The starting design is an antibody Fv that sits against the strands and an adjoining loop of its target, a putative gamma-glutamylcyclotransferase. All structures and binding changes described here are computed predictions, not experimental observations.

Target sequence: MSVSLFVYGTLRDPRIQRKVFGRSAKGTSAVLRGFTRAPVRIDGTRYYCIKPSRGRHVRGLILLVTKKELSRIDRYEETTVYARRRVIFADGTSTWVYSKK

Starting design, numbered sequentially along each chain: VH: QVHLVQSGAEVKKPGASVKVSCKASGYTFTDNAIHWVRQAPGQRLEWMGWILPDEGITRYSQKFQDRVTITRDTSASTAYMELSSLRSEDTAVYYCALLVPLNLRSIKYIWGQGTMVTVSS VL: DIVMTQSPDSLAVSLGERATINCKSSQNLFHEFYPVYLLAWYQQKPGQPPKLLFYWASNRASGVPDRFSGSGSGTDFTLTISSLQAEDVAVYYCHQSLTFPSTFGGGTKVEIK

Computed backbone of the complex, before any changes:
Amino acid sequence: MSVSLFVYGTLRDPRIQRKVFGRSAKGTSAVLRGFTRAPVRIDGTRYYCIKPSRGRHVRGLILLVTKKELSRIDRYEETTVYARRRVIFADGTSTWVYSKK
Amino acid sequence: QVHLVQSGAEVKKPGASVKVSCKASGYTFTDNAIHWVRQAPGQRLEWMGWILPDEGITRYSQKFQDRVTITRDTSASTAYMELSSLRSEDTAVYYCALLVPLNLRSIKYIWGQGTMVTVSS
Amino acid sequence: DIVMTQSPDSLAVSLGERATINCKSSQNLFHEFYPVYLLAWYQQKPGQPPKLLFYWASNRASGVPDRFSGSGSGTDFTLTISSLQAEDVAVYYCHQSLTFPSTFGGGTKVEIK
Repeated sequence: MSVSLFVYGTLRDPRIQRKVFGRSAKGTSAVLRGFTRAPVRIDGTRYYCIKPSRGRHVRGLILLVTKKELSRIDRYEETTVYARRRVIFADGTSTWVYSKK
Repeated sequence: QVHLVQSGAEVKKPGASVKVSCKASGYTFTDNAIHWVRQAPGQRLEWMGWILPDEGITRYSQKFQDRVTITRDTSASTAYMELSSLRSEDTAVYYCALLVPLNLRSIKYIWGQGTMVTVSS
Repeated sequence: DIVMTQSPDSLAVSLGERATINCKSSQNLFHEFYPVYLLAWYQQKPGQPPKLLFYWASNRASGVPDRFSGSGSGTDFTLTISSLQAEDVAVYYCHQSLTFPSTFGGGTKVEIK
């Protein structure tokens, strides 16, 4: 069963997708409201995350991934300051996203 | 095919509670929302709330949030809507509806047959 | 709450003639994430649950005859029945699901003239 994952950083790259969960996924461009980009440093290296922020938005891709693939992506994200959150829309549909803890 | 089967009609007195069931057959409960919508005689449809059965996350319309409780039993593929402190204006047909995303570009809505709840003294 | 206004409230149309139902929302219904207009049309006959005709303004639901069409954008949406049939006598509702709570229009009753 597939779930929606919104990606805005390295997981937009098909090469990273293949490395992390074994295939490239066709992404669809999307805008996620209620978040803004924020820099974060991990061991001296600058990365991007997003954080909740009213009135702001982030451009990225929607990927359809399986729950097994999502578990692999969780392991890829474990070494960072990210947390996986579920964004639930008014109609009860949702997407997963990795955001700042 | 997927369909929703609701419990039978109910007659209640003012001040009582009613609990309507909605069983999904041909489909195992997942992250798909089950909505509850009612329609009083001669009135438009009115959304009451939804539940995401996997985690049990609910949202309620502000109008109903003090009186409605939506629950589920995932092992029985059944959602429940309980409305308390019934009034005569709560007389309505109560529907459950299932939103099923088929993919990012198409969805399917499935409606239960409706449950008539009559509130009278 | 987003207010959904339908016009007309009722409509009498001869068999085989065109029926046109309008729906206006108090806010733009575009959802950038999907990206689509979160506007649906339902048909409801007495004693029956609503039947989905269109979702995302113009996407036809399964089993809906070709004589029905849905169109519109922004705040203005239209349901059209190109050649009214006897089985099309019903009340038609528009519905938005962009914001919480979702809301329905007041309905348009379509009758045979």

VH His35, Trp50, Leu52 and Ile57 meet the target between Ile88 and Gly92, while VH Asp31 and Glu55 form salt bridges with target Arg86. VL residues 31 to 34 lie across target Val31, Phe89 and their neighbours.

VL Tyr34 hydrogen-bonds to target Thr93. What does the swap Y34I do?

It is predicted to be severely damaging. The model finds no reliable placement for this candidate, suggesting that the ring, its hydroxyl or both help seat the loop.

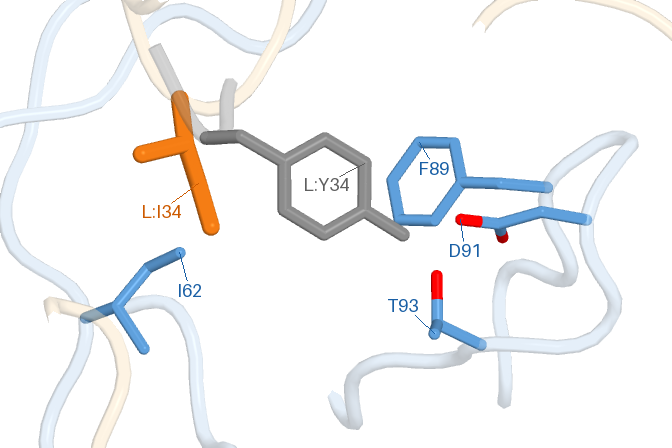
VL Y34I near target Phe89 and Thr93, with the old side chain gray, the new one orange and target residues blue. Dashes in these pictures mark polar contacts in a single prediction; the text follows the consensus of the predictions, so the two can differ.

VL Pro35 has no lasting contact with the target. How does P35R fare?

It is predicted to strengthen binding and becomes the running best. Arginine reaches target Ser29, so the benefit may come from added contact or from freeing the backbone of proline's constraint.

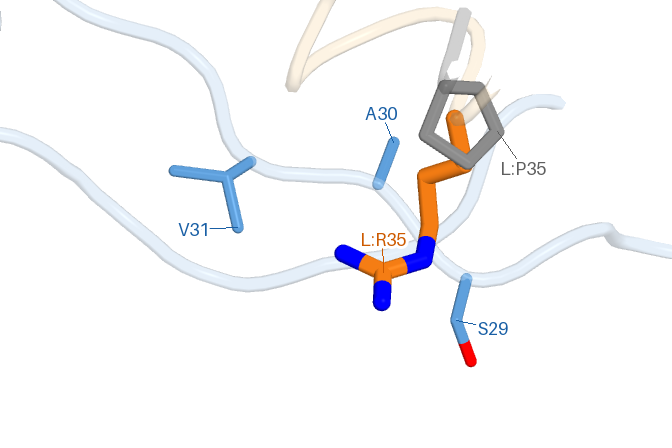
VL P35R beside target Ser29, Ala30 and Val31.

VH Thr30 grazes target Lys67. Does T30L make a difference?

The swap is predicted to be neutral and is not kept. Leucine finds no stable partner, although neighbouring VH Asp31 now touches target Met1.

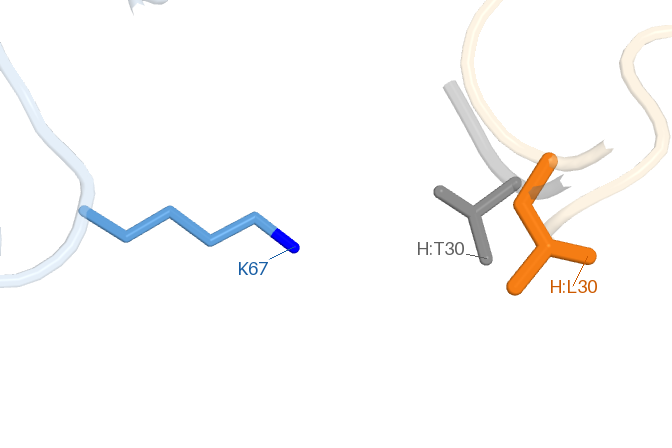
VH T30L with target Lys67.

VL Glu32 forms a salt bridge with target Arg33 and rests against target Val31, sharing a backbone hydrogen bond with it. What follows from E32S?

It is predicted to be tolerated, without displacing the running best. Serine touches both residues and hydrogen-bonds to Arg33 and the Val31 backbone, which plausibly offsets the lost charge pair.

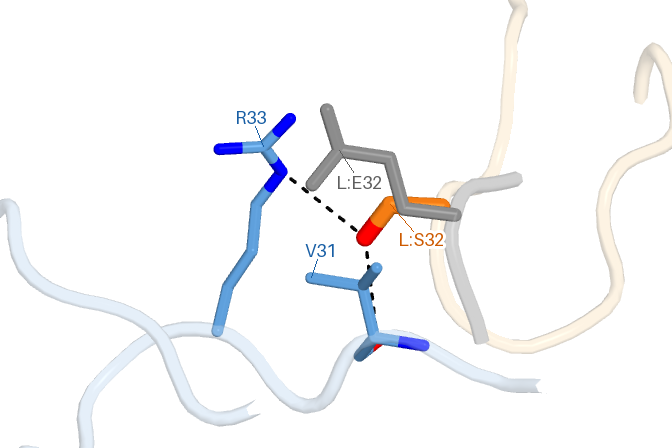
VL E32S beside target Val31 and Arg33.

VH Asn32 makes no persistent target contact. What happens with N32K?

The result is a large predicted loss, with no dependable bound arrangement. The contacts do not explain it, though a long, charged side chain might disturb the loop.

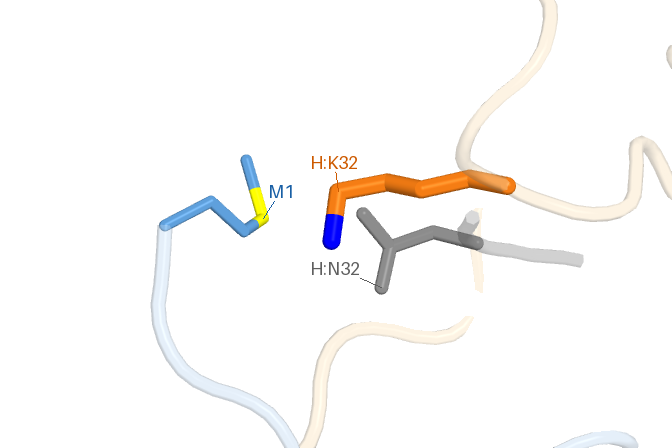
VH N32K laid onto the earlier design's pose, near target Met1.

VH Leu99 leans on target Thr93. How does L99G compare?

By the model, this candidate is far less likely to bind, and its position on the target is uncertain. Glycine removes the side chain and adds flexibility, so bulk here probably supports the interface.

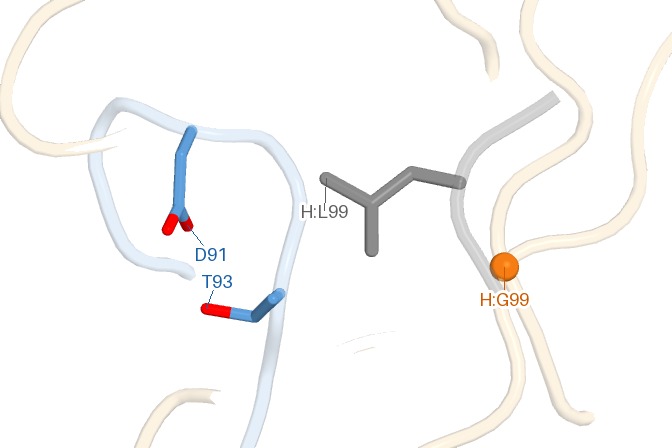
VH L99G with target Asp91 and Thr93.

VL Phe100 only brushes target Ala90. What comes of F100L?

It is predicted to be advantageous and joins P35R in the running best. Leucine settles against Ala90, perhaps because it fits beside the target loop more easily than a rigid ring.

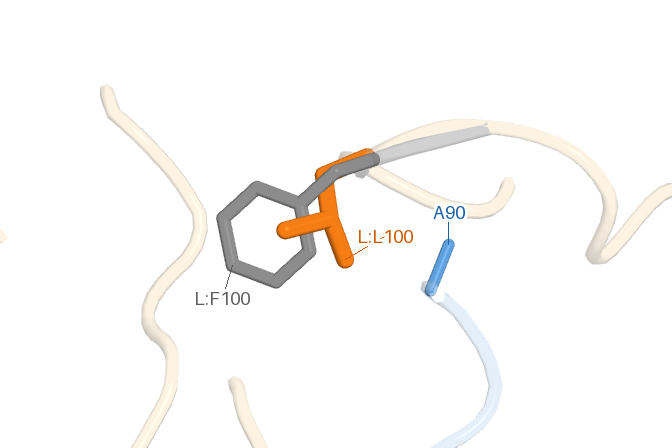
VL F100L beside target Ala90.

VL Phe33 nestles among target Phe6, Ala30, Val31, Leu32, Ile62, Phe89 and Thr95, with a backbone hydrogen bond to Val31. What is the effect of F33L?

It is predicted to weaken binding, so phenylalanine stays. Leucine loses both the packing and the hydrogen bond with Val31. It keeps the other neighbours but probably fills this largely hydrophobic pocket less completely.

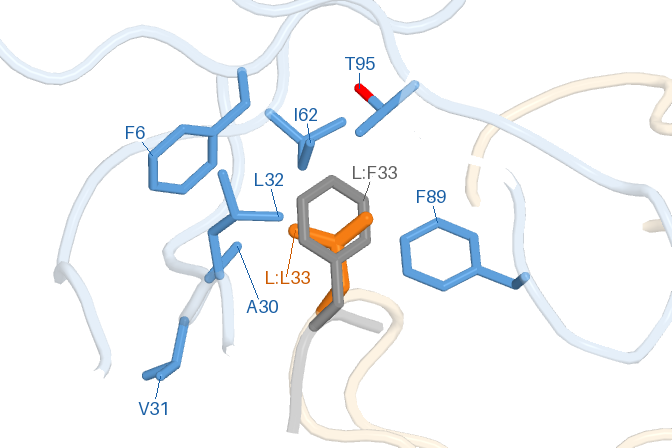
VL F33L among target Phe6, Val31, Leu32, Ile62 and Phe89.

VH Asn103 lightly touches target Leu64. Does N103S matter?

Predicted binding is about the same, and the running best stands. Serine is equally peripheral. VH His35 loses its packing against target Asp91, and VL Glu32 its backbone bond to target Val31, at no evident cost.

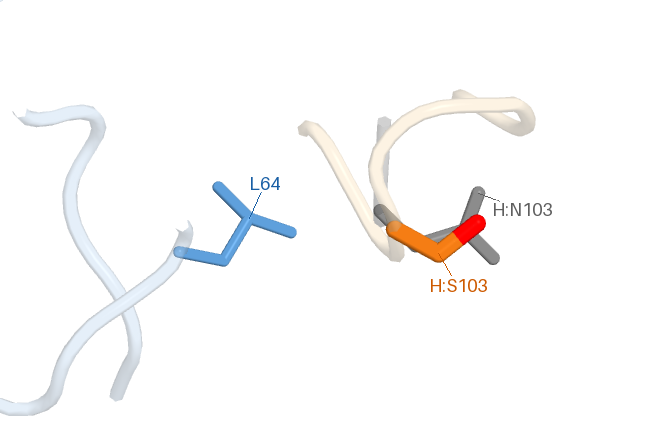
VH N103S with target Leu64.

VL Thr99 skims target Ala90. What about T99A?

This swap is predicted to be tolerated but is not carried forward. Alanine makes the same faint contact, suggesting that threonine's hydroxyl adds little. VH His35 again loses its packing against target Asp91.

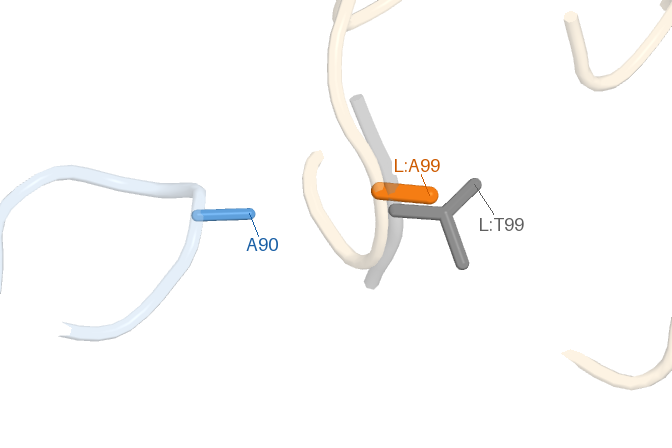
VL T99A near target Ala90.

VL Phe33 still occupies its pocket and bonds to the backbone of target Val31. How does F33V turn out?

A large predicted loss follows. Valine retains target Leu32, Ile62 and Phe89 but loses the rest of the pocket and the backbone bond. It seems too short, and new packing of VL Tyr34 against target Thr93 does not compensate.

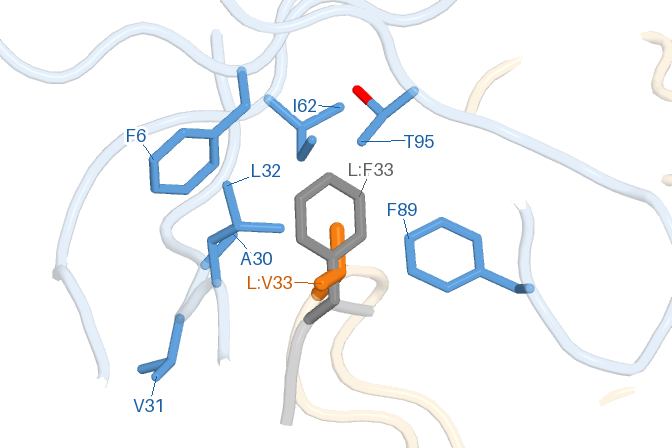
VL F33V among target Phe6, Leu32, Ile62, Phe89 and Thr95.

VH Asn32 has no regular target partner, VH Leu99 and Pro101 now just graze target Thr93, and VL Leu38 brushes target Asp91. What do VH N32G, L99Y and P101R do together with VL L38Q?

The combination is predicted to strengthen binding, and all four swaps enter the running best. VH Tyr99 lies against target Asp91 and Thr93, and both it and VL Gln38 hydrogen-bond to Asp91. VH Gly32 stays out of contact, and VH Arg101 only grazes Thr93.

Elsewhere, VH Asp54 replaces VH Asp31 in pairing with target Arg86, while VH Asp31 and Leu52 gain contact with target Met1 and Gly92, respectively. VH Trp50 loses target Asp91, and VL Arg35 loses target Ser29. Giving the Asp91 carboxylate hydrogen-bond donors may explain the gain, but no single swap can be credited.

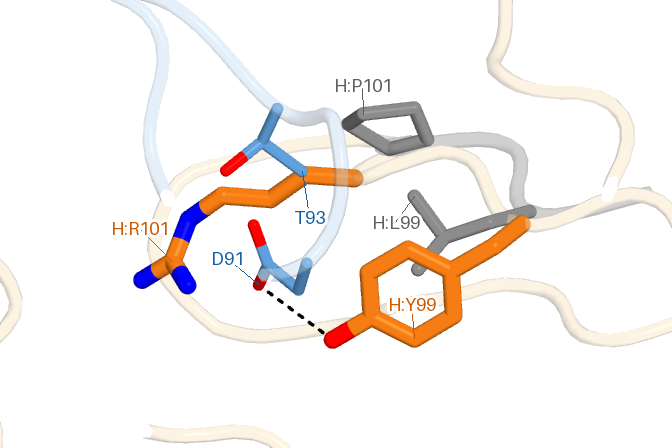
VH L99Y and P101R with target Asp91 and Thr93.

In this running best, VL Phe33 keeps its pocket and its backbone bond to target Val31. What does F33L do here?

It is predicted to be strongly damaging. Leucine preserves the same contacts, including the backbone bond, so these do not explain the result. How fully the ring fills the pocket probably matters more than which residues it touches.

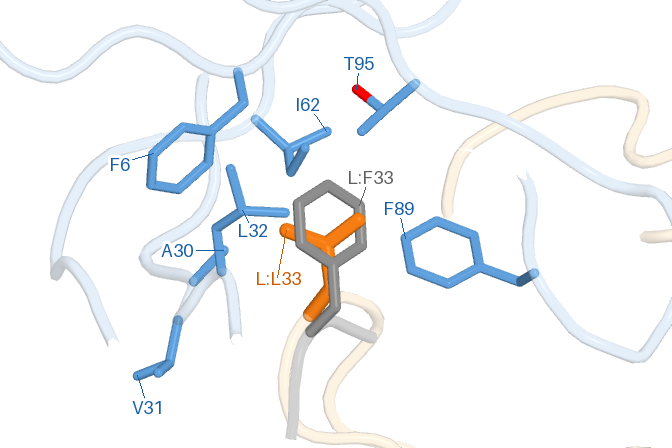
VL F33L surrounded by target Phe6, Ala30, Leu32, Ile62 and Phe89.

VH Ala33 touches target Gly92, VL His31 and Tyr34 touch target Phe89, Tyr34 also meets and hydrogen-bonds to target Thr93, and VL Val36 has no steady partner. How does VH A33V fare alongside VL H31N, Y34R and V36T?

This candidate is much less likely to bind, by the model. VH Val33 still meets Gly92, and VL Arg34 bonds to Thr93 and forms a salt bridge with target Asp91, but VL Asn31 and Thr36 make no lasting contact. VH His35 and Tyr99 lose their hold on Asp91. That disruption and the removal of rings from Phe89 are plausible causes, though the swaps cannot be separated.

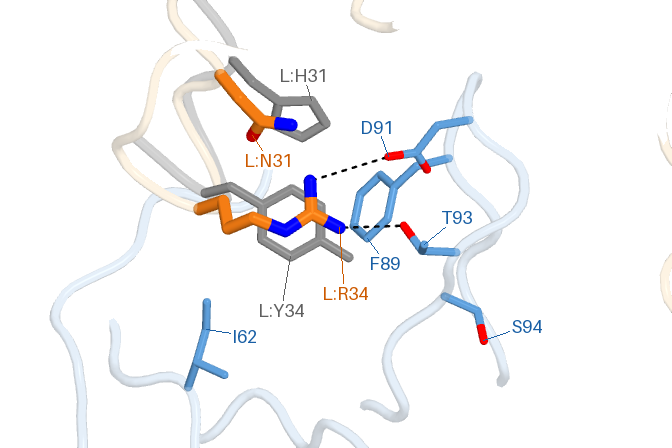
VL Y34R and H31N near target Phe89, Asp91 and Thr93.

VL His31 rests against target Phe89. What results from H31R alone?

It is predicted to weaken binding. Arginine keeps Phe89, pairs with target Asp91 and hydrogen-bonds to target Thr93. Despite some new packing elsewhere, VH Tyr99 loses its bond to Asp91, and VL Tyr34 loses its Phe89 contact and Thr93 bond. Arginine appears to compete for partners that are already well served.

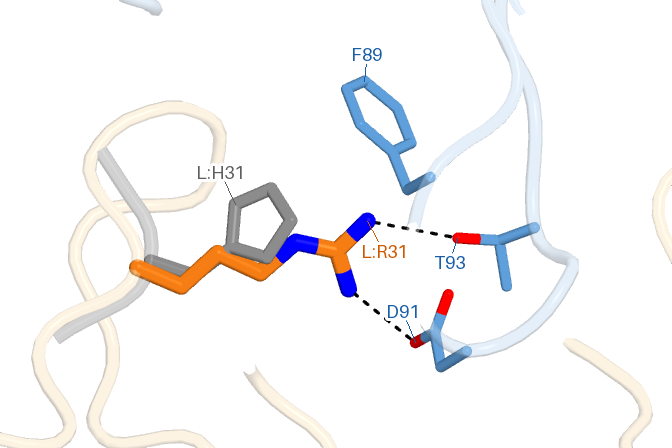
VL H31R beside target Phe89, Asp91 and Thr93.

VL Tyr34 lies against target Phe89 and Thr93, hydrogen-bonding to the latter. What does Y34K bring?

It brings a large predicted loss. Lysine keeps the Phe89 contact and Thr93 bond and adds a salt bridge to target Asp91, which regains VH Trp50 but loses VH Tyr99. Since isoleucine also fares badly here, tyrosine's ring likely provides a fit that a hydrogen bond or charge cannot replace.

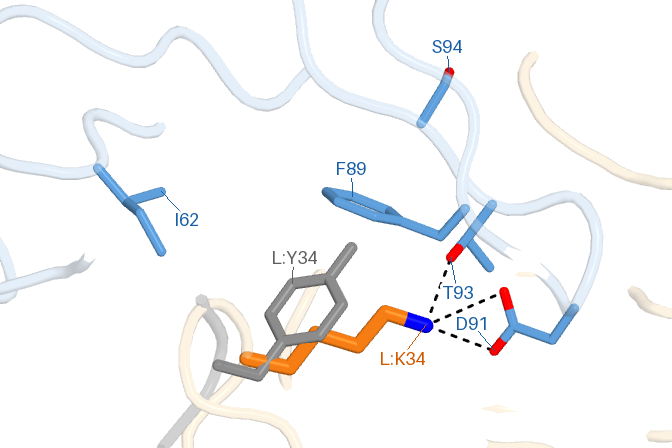
VL Y34K near target Phe89, Asp91 and Thr93.

The overall best carries VH N32G, L99Y and P101R with VL P35R, L38Q and F100L, a large predicted gain over the start, and its interface is modelled with confidence.

Final design: VH: QVHLVQSGAEVKKPGASVKVSCKASGYTFTDGAIHWVRQAPGQRLEWMGWILPDEGITRYSQKFQDRVTITRDTSASTAYMELSSLRSEDTAVYYCALYVRLNLRSIKYIWGQGTMVTVSS VL: DIVMTQSPDSLAVSLGERATINCKSSQNLFHEFYRVYQLAWYQQKPGQPPKLLFYWASNRASGVPDRFSGSGSGTDFTLTISSLQAEDVAVYYCHQSLTLPSTFGGGTKVEIK

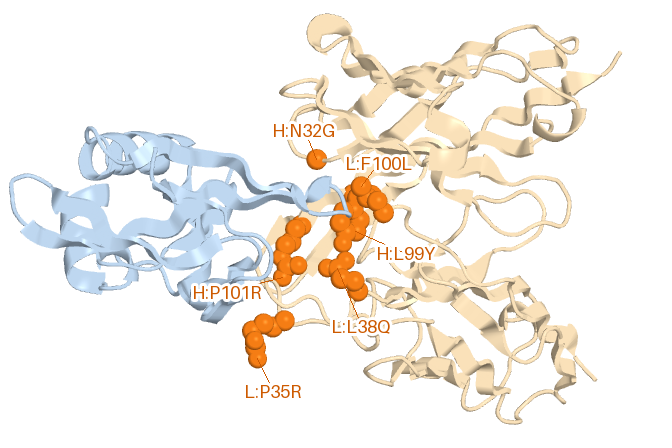
The whole final complex, with the target pale blue, the binder pale orange and side chains that differ from the start as orange spheres.

Against this target, the predictions favor aromatic anchors: VL Phe33 in the pocket lined by target Phe6, Leu32, Ile62 and Phe89, and VL Tyr34 over target Phe89 and Thr93, with VL His31 alongside. Leucine suits VL 100 beside target Ala90, and arginine is preferred to proline at VL 35. Around target Asp91, the favored design offers neutral hydrogen-bonding groups from VH His35, VH Tyr99 and VL Gln38, the latter two tested only in combination. Hydrophobic VH Trp50, Leu52 and Ile57 cover target Ile88, and acidic VH Asp54 and Glu55 pair with target Arg86, though no swap probes them.

The swaps at VH 30 and 103 and VL 32 and 99 change little. The predictions argue against shrinking VL Phe33, replacing VL Tyr34, putting glycine at VH 99 or lysine at VH 32, and adding positive charges at VL 31 or 34 that reach target Asp91 at the expense of existing contacts.